# Nanobody variants against a LuxR-family regulator

The nanobody covers a mixed surface on its target, a LuxR-family two-component transcriptional regulator from Burkholderiaceae. The site includes a basic and hydrophobic stretch near the N-terminus, acidic loop residues, and a glycine-bearing helix with the loop and strands that follow it. All structures and binding effects described here are computed predictions rather than measurements.

Target sequence: MNSRKILLLSRPKHRIKVVLLDDHPIVALGVATYLRDFADFEVGAMVSTADELLAQIEQGGYDVALVDFYLPDDRVDGAAFIRRLRASAPELVIVVLSAARAADAECLCHRAGANAFLEKATPLPLIAEVVRGAVGAPRKFFAVRGGRIETIVPLPREDTLSSAEVEILRYIAEGLSVSQTAARLRRSKKTVSTHKRSAMRKLQVSDDLGLALYLKEKFRA

Starting nanobody: EVQLVESGGGLVQPGGSLRLSCAASGFTFDDYTMYWVRQAPGKGLEWVATISWSGGKTYYVDSVKGRFTISRDNAKKSLYLQMNSLRAEDTAVYYCARYGLYDGYSSGSFSVAWYRGQGTLVTVSS

Predicted structure:
């Protein structure tokens, strides 16, 4: 007997408890105000620093963290923060909000353990639906593309690009040679070449032309 | 296709116990939060319990706290509800449920909905 879809007209009585991290309180207030209009959400705290967020999560009781990715430092530091948050809260739903869409930032957040990556410009109803979906399917990764919610199959650990590999590919996508990338990153040419080769293997591309075409689609799409 | 098959219901006297099971197939079971819901005769659906993907978080409606225990076995793709100290008001068809997301869904729009099985009847009567 096949399972049937049901129209669930009532949500579970346990409210989705949300903490927001954004150092621009007006943005966080807008999201919080919208979510409070629904019976299935509870906004427990709005914090402005990573340390405050970690403290709130350690006290427990939260289901979801909405995290502004443009925290101090660069995207690498943001991914490190997400990784630490995931380590301390294995079952927390982590939804990243970013001022701009960047495919490398999305990949880094996915690898770090986020459940979703959304632009801040995403319509509030879609943000709410992504949060609901991520609570119901917390091992999927959610994004909004073309006004539609999409789920992405988790990448196998062996096929996931490392942060070093992503960093190197970004410079190569900008047109830098292996030598120029090595100089920029203060690493040996051998180290950069090794990471490039490893990334190409993971991406299943065999030559520089194939890599260039992949990078044009991945980082400019 | 998503399949959820409940079993273990039956007739039991007040104060008795039953253990419900739900066999899941057609999706990656450990990716999902799982739920028990019930529908008493002539009434709407009522949420009963929730369990996180790992089993590390559980939630219950107040009327069953301390009497019911939700659990899961991800290796067997199975969800369970241990019901103790049963009362007449627990009489209902019990369904296991998950969110409407479809495994392998990679693009396009989707609506948030729930999948459930056909249910298993629990009757608590003298």

Numbering runs sequentially along each chain, with no antibody scheme, and residues belong to the binder unless marked as the target's. Each trial applies its swaps to the running best, initially the starting nanobody.

## Trial 1: F110Y

F110 in CDR3 rests against target I149, so what does adding a hydroxyl do? The variant ranks worse and is set aside. It has no reliable pose, so contacts cannot explain the loss.

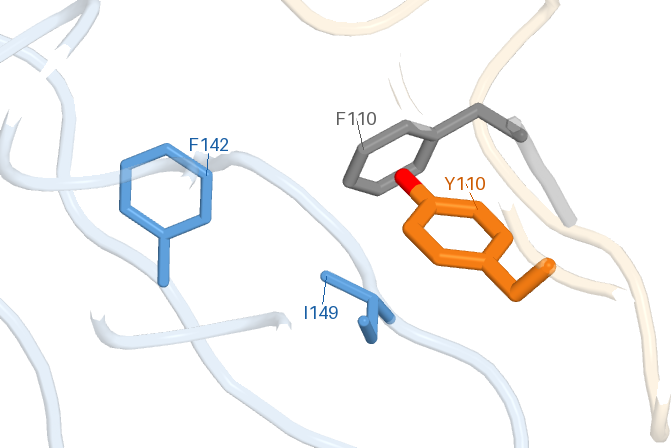
F110Y is laid onto the earlier pose near target F142 and I149, with the old side chain gray, the new one orange and target residues blue. In every panel, a dashed line is a polar contact in that particular model; the description keeps to bonds found in a majority of the models.

## Trial 2: T33H+S106N

T33 in CDR1 hydrogen-bonds to the backbone of target V135 and G136, while S106 in CDR3 has no steady contact. How do histidine and asparagine fare?

The pair scores far below the running best and cannot be placed with confidence. Histidine may be too bulky so close to the target's backbone, though neither swap is tested alone.

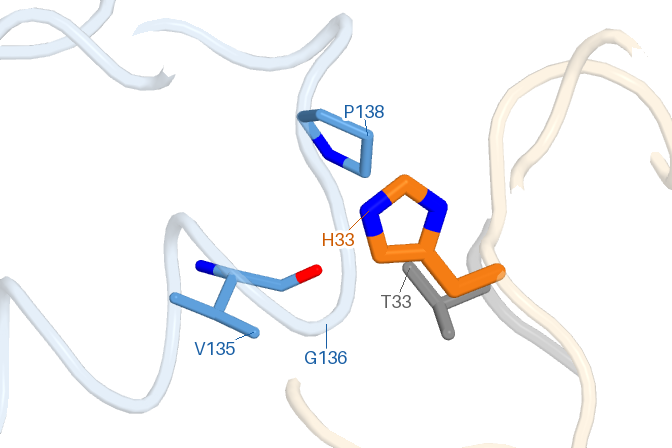
T33H is shown with target V135, G136 and P138.

## Trial 3: S52P+S109Q

What happens when proline replaces S52, a CDR2 hydrogen-bond partner of target E91, and glutamine replaces S109, which grazes target R148 from CDR3?

Predicted affinity decreases sharply, and no dependable pose emerges. Proline lacks the bonding hydroxyl and could distort CDR2, but glutamine may share the blame.

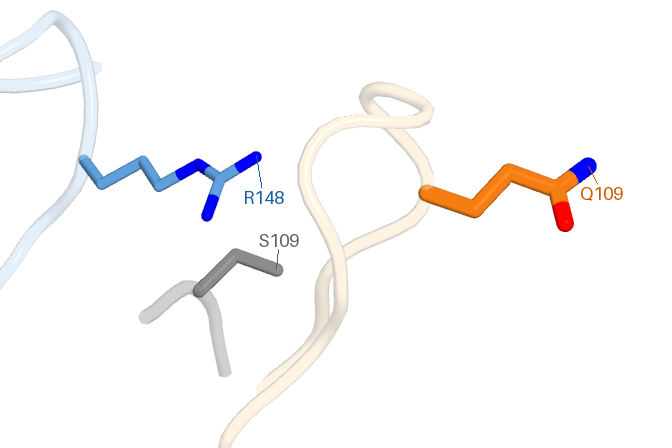
S109Q is overlaid on the earlier pose beside target R148.

## Trial 4: Y105D+Y115E

In CDR3, Y105 brushes target T151 and Y115 lies against target K5. What if both become acidic?

The variant ranks about level, and the running best stays. D105 has no steady contact, and E115 only skims target K5. Elsewhere, gains such as a salt bridge from D103 to target R148 may offset the contacts that Y99 and R116 lose.

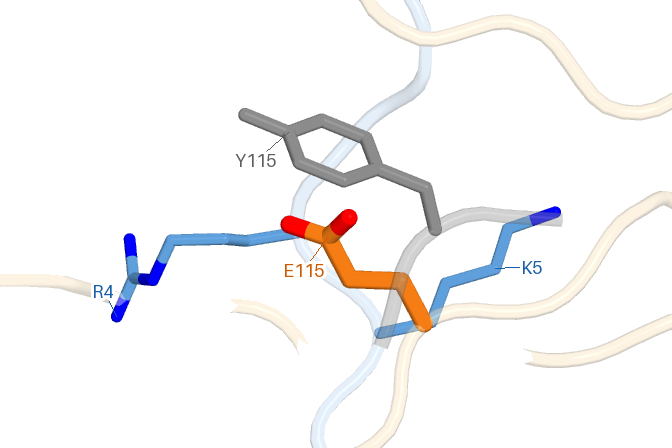
Y115E appears with target R4 and K5.

## Trial 5: D31N

D31 in CDR1 touches target R139 and forms a salt bridge with target K140. What follows from removing its charge?

Predicted affinity is essentially unchanged, and the swap is not kept. N31 still touches target R139 but loses the bridge, while Y32 now hydrogen-bonds to target K140 instead of packing against it. The charge seems dispensable, perhaps because this neighbor compensates.

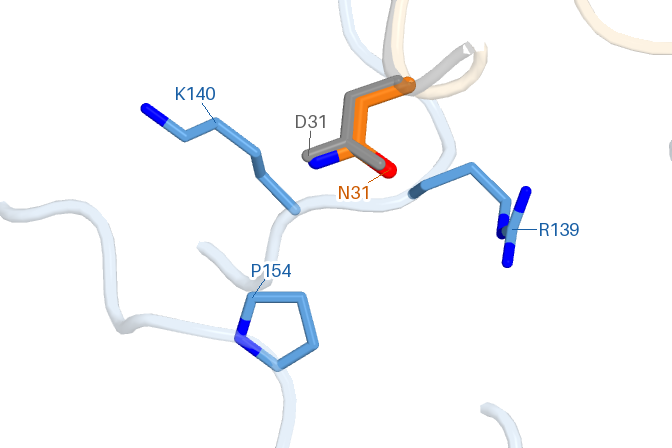
D31N is drawn with target R139, K140 and P154.

## Trial 6: G55N

How does the design respond to a side chain at G55, in faint contact with target E91 from CDR2?

By the model, it is far less likely to bind, and its pose is uncertain. Glycine makes little contact, so its value probably lies in its small size or the loop shape it permits.

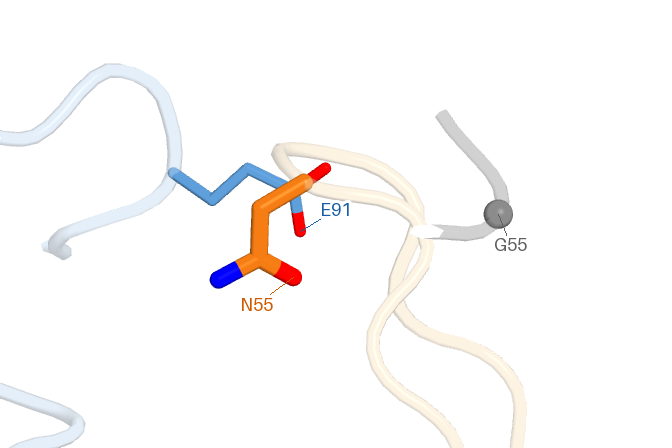
G55N is laid onto the earlier pose next to target E91.

## Trial 7: G56N+Y105L

G56 in CDR2 grazes target E91, as Y105 does target T151. What do asparagine and leucine change?

The pair scores about the same as the running best and is not carried forward. N56 gains a hydrogen bond to target E91, and L105 has no steady contact. The new bond may do little more than replace one to water.

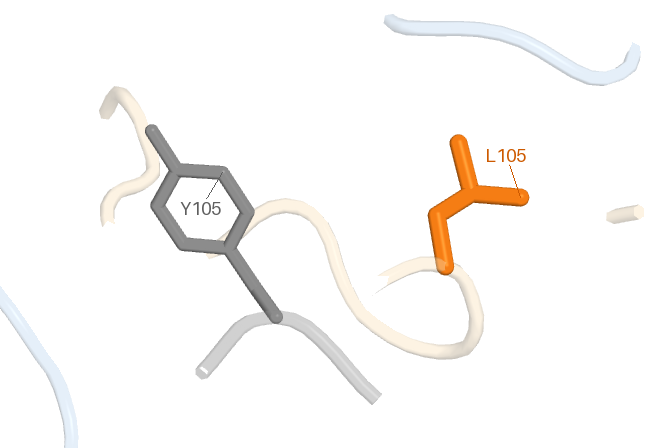
Y105L is shown with the old binder laid onto the new pose and no target residue close enough to draw.

## Trial 8: F110R+A113F

Within CDR3, F110 leans on target I149 and A113 just reaches target I6. What comes of arginine at the first position and phenylalanine at the second?

The variant ranks far better and becomes the running best. R110 lightly touches target L126 and E129, and F113 skims target K5 and I6. Arginine may suit the nearby acid, and the ring may cover hydrophobic surface. Such faint contacts, however, neither explain so large a gain nor show which swap matters.

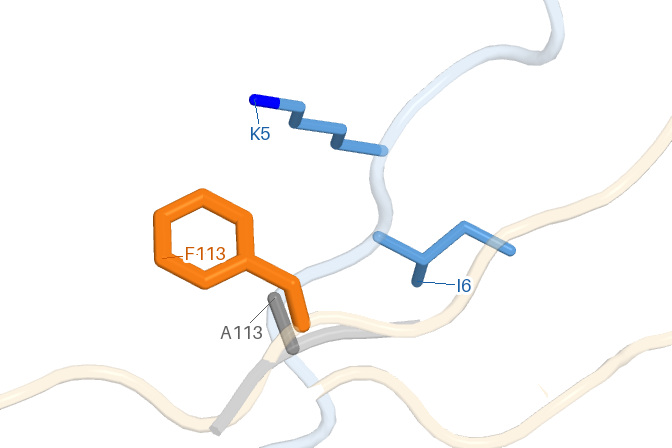
A113F is shown beside target K5 and I6.

## Trial 9: K57H+W114F

K57 in CDR2 hydrogen-bonds to the backbone of target Y62 and touches target E91. W114 in CDR3 now only brushes target R4 and K5. How do histidine and phenylalanine compare?

They score far below the running best, with no trustworthy pose. Histidine may lack lysine's reach, or the smaller ring at 114 may support CDR3 less well.

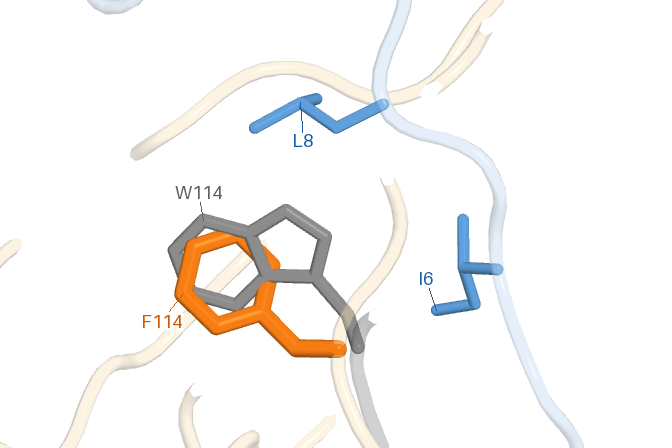
W114F is overlaid on the earlier pose with target I6 and L8.

## Trial 10: Y32Q

Y32 in CDR1 nestles against target A137 and K140, so what does glutamine do there?

Predicted affinity decreases greatly, and the binder's placement is unclear. A flexible polar chain probably cannot reproduce the fit of the flat ring.

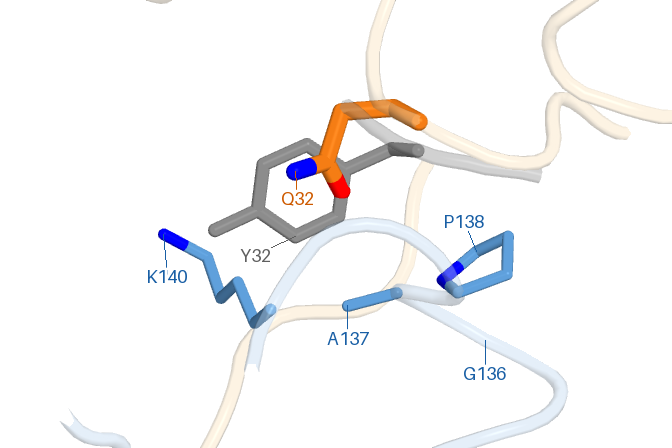
Y32Q appears with target G136, A137, P138 and K140.

## Trial 11: S107H+F113Q

What if histidine replaces S107, which has no steady contact in CDR3, and glutamine replaces F113 at the edge of target K5 and I6?

The variant ranks far worse and yields no reliable pose. This fits a need for hydrophobic bulk at 113, although S107H could also contribute.

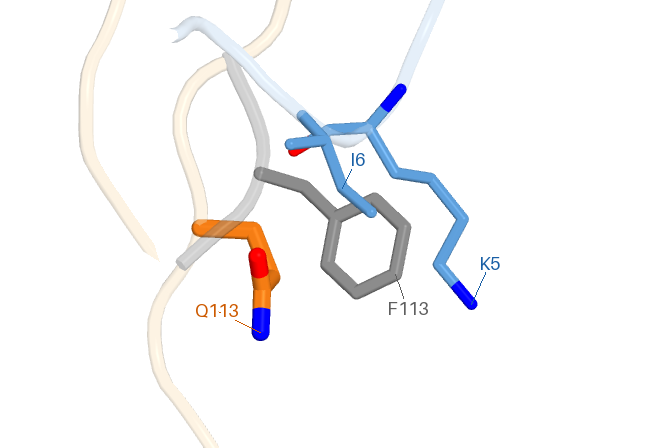
F113Q is drawn beside target K5 and I6.

## Trial 12: Y102W+D103Y

In CDR3, Y102 grazes target I149 and D103 hydrogen-bonds to target T151. What is the effect of larger, aromatic side chains at both?

The pair scores below the running best. W102 presses against target I149, and Y103 against target T151. The added packing may not repay the lost hydrogen bond and charge, but the two effects are not separated.

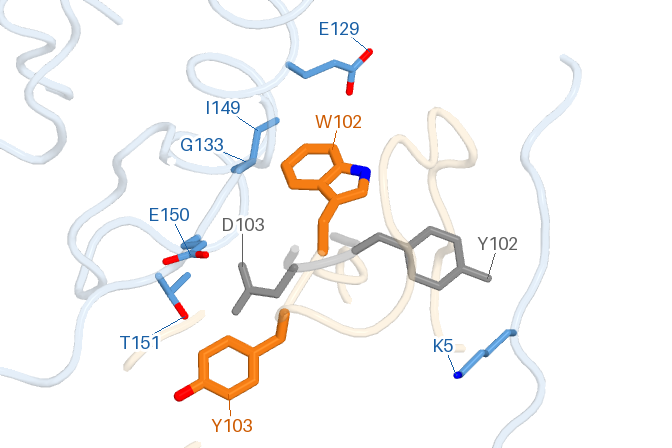
Y102W+D103Y is shown among target residues including E129, I149 and T151.

## Trial 13: W53K+Y99S

W53 in CDR2 covers target P138 and R139, while Y99 in CDR3 lies along the target helix at R132, G133 and G136. Where do lysine and serine leave the design?

It is much less likely to bind, by the model, and lacks a dependable pose. Losing the packing of either ring, or both, is a plausible cause.

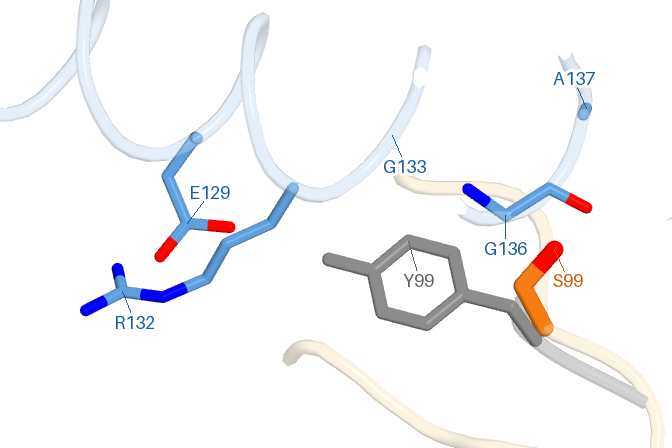
Y99S is laid onto the earlier pose near target R132, G133 and G136.

## Trial 14: D31H+Y32W

D31 contacts target R139 and pairs with target K140, while Y32 meets target A137 and K140. How does CDR1 take histidine and tryptophan?

The variant ranks far worse, with its pose unresolved. Since D31N removes the charge at no clear cost, crowding by one or both new rings is the likelier reason.

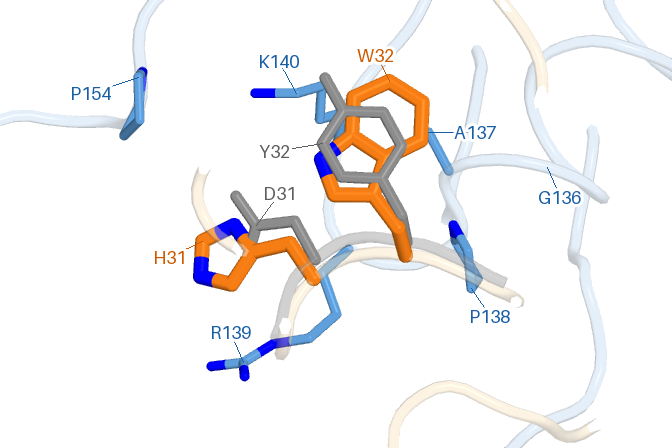
D31H+Y32W appears with target G136 through K140 and P154.

## Trial 15: R110Y

R110 makes only glancing contact with target L126 and E129, so how does tyrosine compare?

It ranks about the same, and R110 stays. Y110 packs against both target residues, so a positive charge seems unnecessary. This variant differs from the poorer one in trial 1 only by A113F, which points to F113 as the main source of the gain in trial 8.

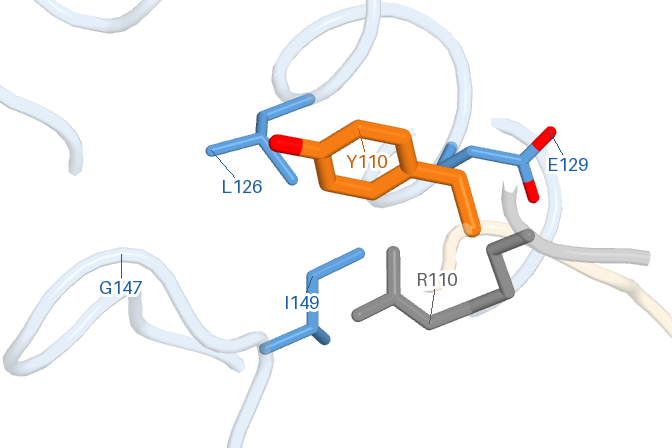
R110Y is drawn with target L126, E129, G147 and I149.

## Trial 16: Y32V

What happens when valine takes over from Y32 against target A137 and K140?

The design scores far below the running best and cannot be placed reliably. Valine is hydrophobic but short and branched. Taken with the glutamine and tryptophan variants, this suggests that the site favors tyrosine's particular size and shape.

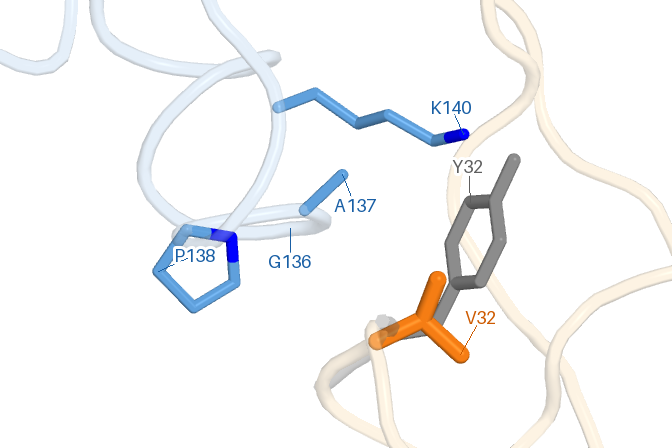
Y32V is shown near target G136, A137, P138 and K140.

## Trial 17: Y99H

Y99 spans target R132, G133 and G136, so what does a smaller ring do on this helix?

Predicted affinity increases, and the swap joins the running best. H99 packs against target G136 alone, while Y102 gains a hydrogen bond to the backbone of target E129 and a contact with target F142. The smaller ring may let nearby CDR3 residues settle closer.

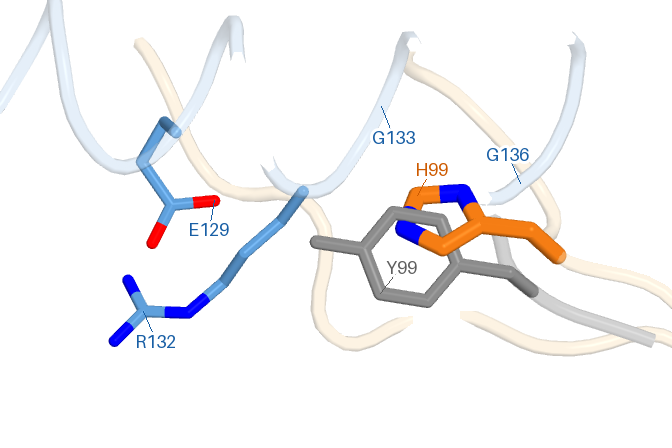
Y99H appears with target E129, R132, G133 and G136.

## The final design

The overall best carries Y99H+F110R+A113F. It ranks far better than the start, and its predicted interface is moderately confident.

Final sequence: EVQLVESGGGLVQPGGSLRLSCAASGFTFDDYTMYWVRQAPGKGLEWVATISWSGGKTYYVDSVKGRFTISRDNAKKSLYLQMNSLRAEDTAVYYCARHGLYDGYSSGSRSVFWYRGQGTLVTVSS

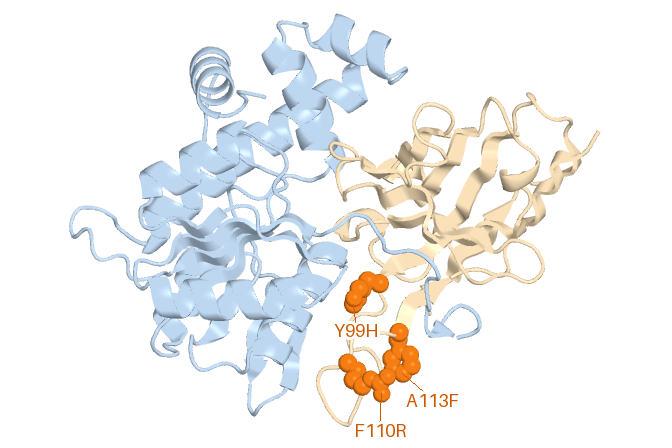
The whole complex shows the target in pale blue and the binder in pale orange, with side chains that differ from the start as orange spheres.

## What this target wants from a binder

Along the target's N-terminal stretch, the predictions favor a hydrophobic ring at 113, which in the final model packs against target I6. W114 and framework L45 add packing and backbone hydrogen bonds nearby. On the target helix, a compact histidine is preferred at 99, with L101 and Y102 reaching target F142.

Around target V135 to K140, the favored set is tyrosine at 32 and, on the weaker evidence of paired swaps, a small hydrogen-bonding threonine at 33 and a broad ring at 53. In CDR2, the hydroxyls of S52 and S54 bond to target E91, K57 reaches the backbone of target Y62, and glycine is preferred at 55.

The predictions argue against replacing Y32 or G55, crowding CDR1, or enlarging 102 and 103 together. Positions 56, 105 and 115 appear more tolerant, as does 110 when F113 is present, and an extra contact does not by itself mean higher predicted affinity.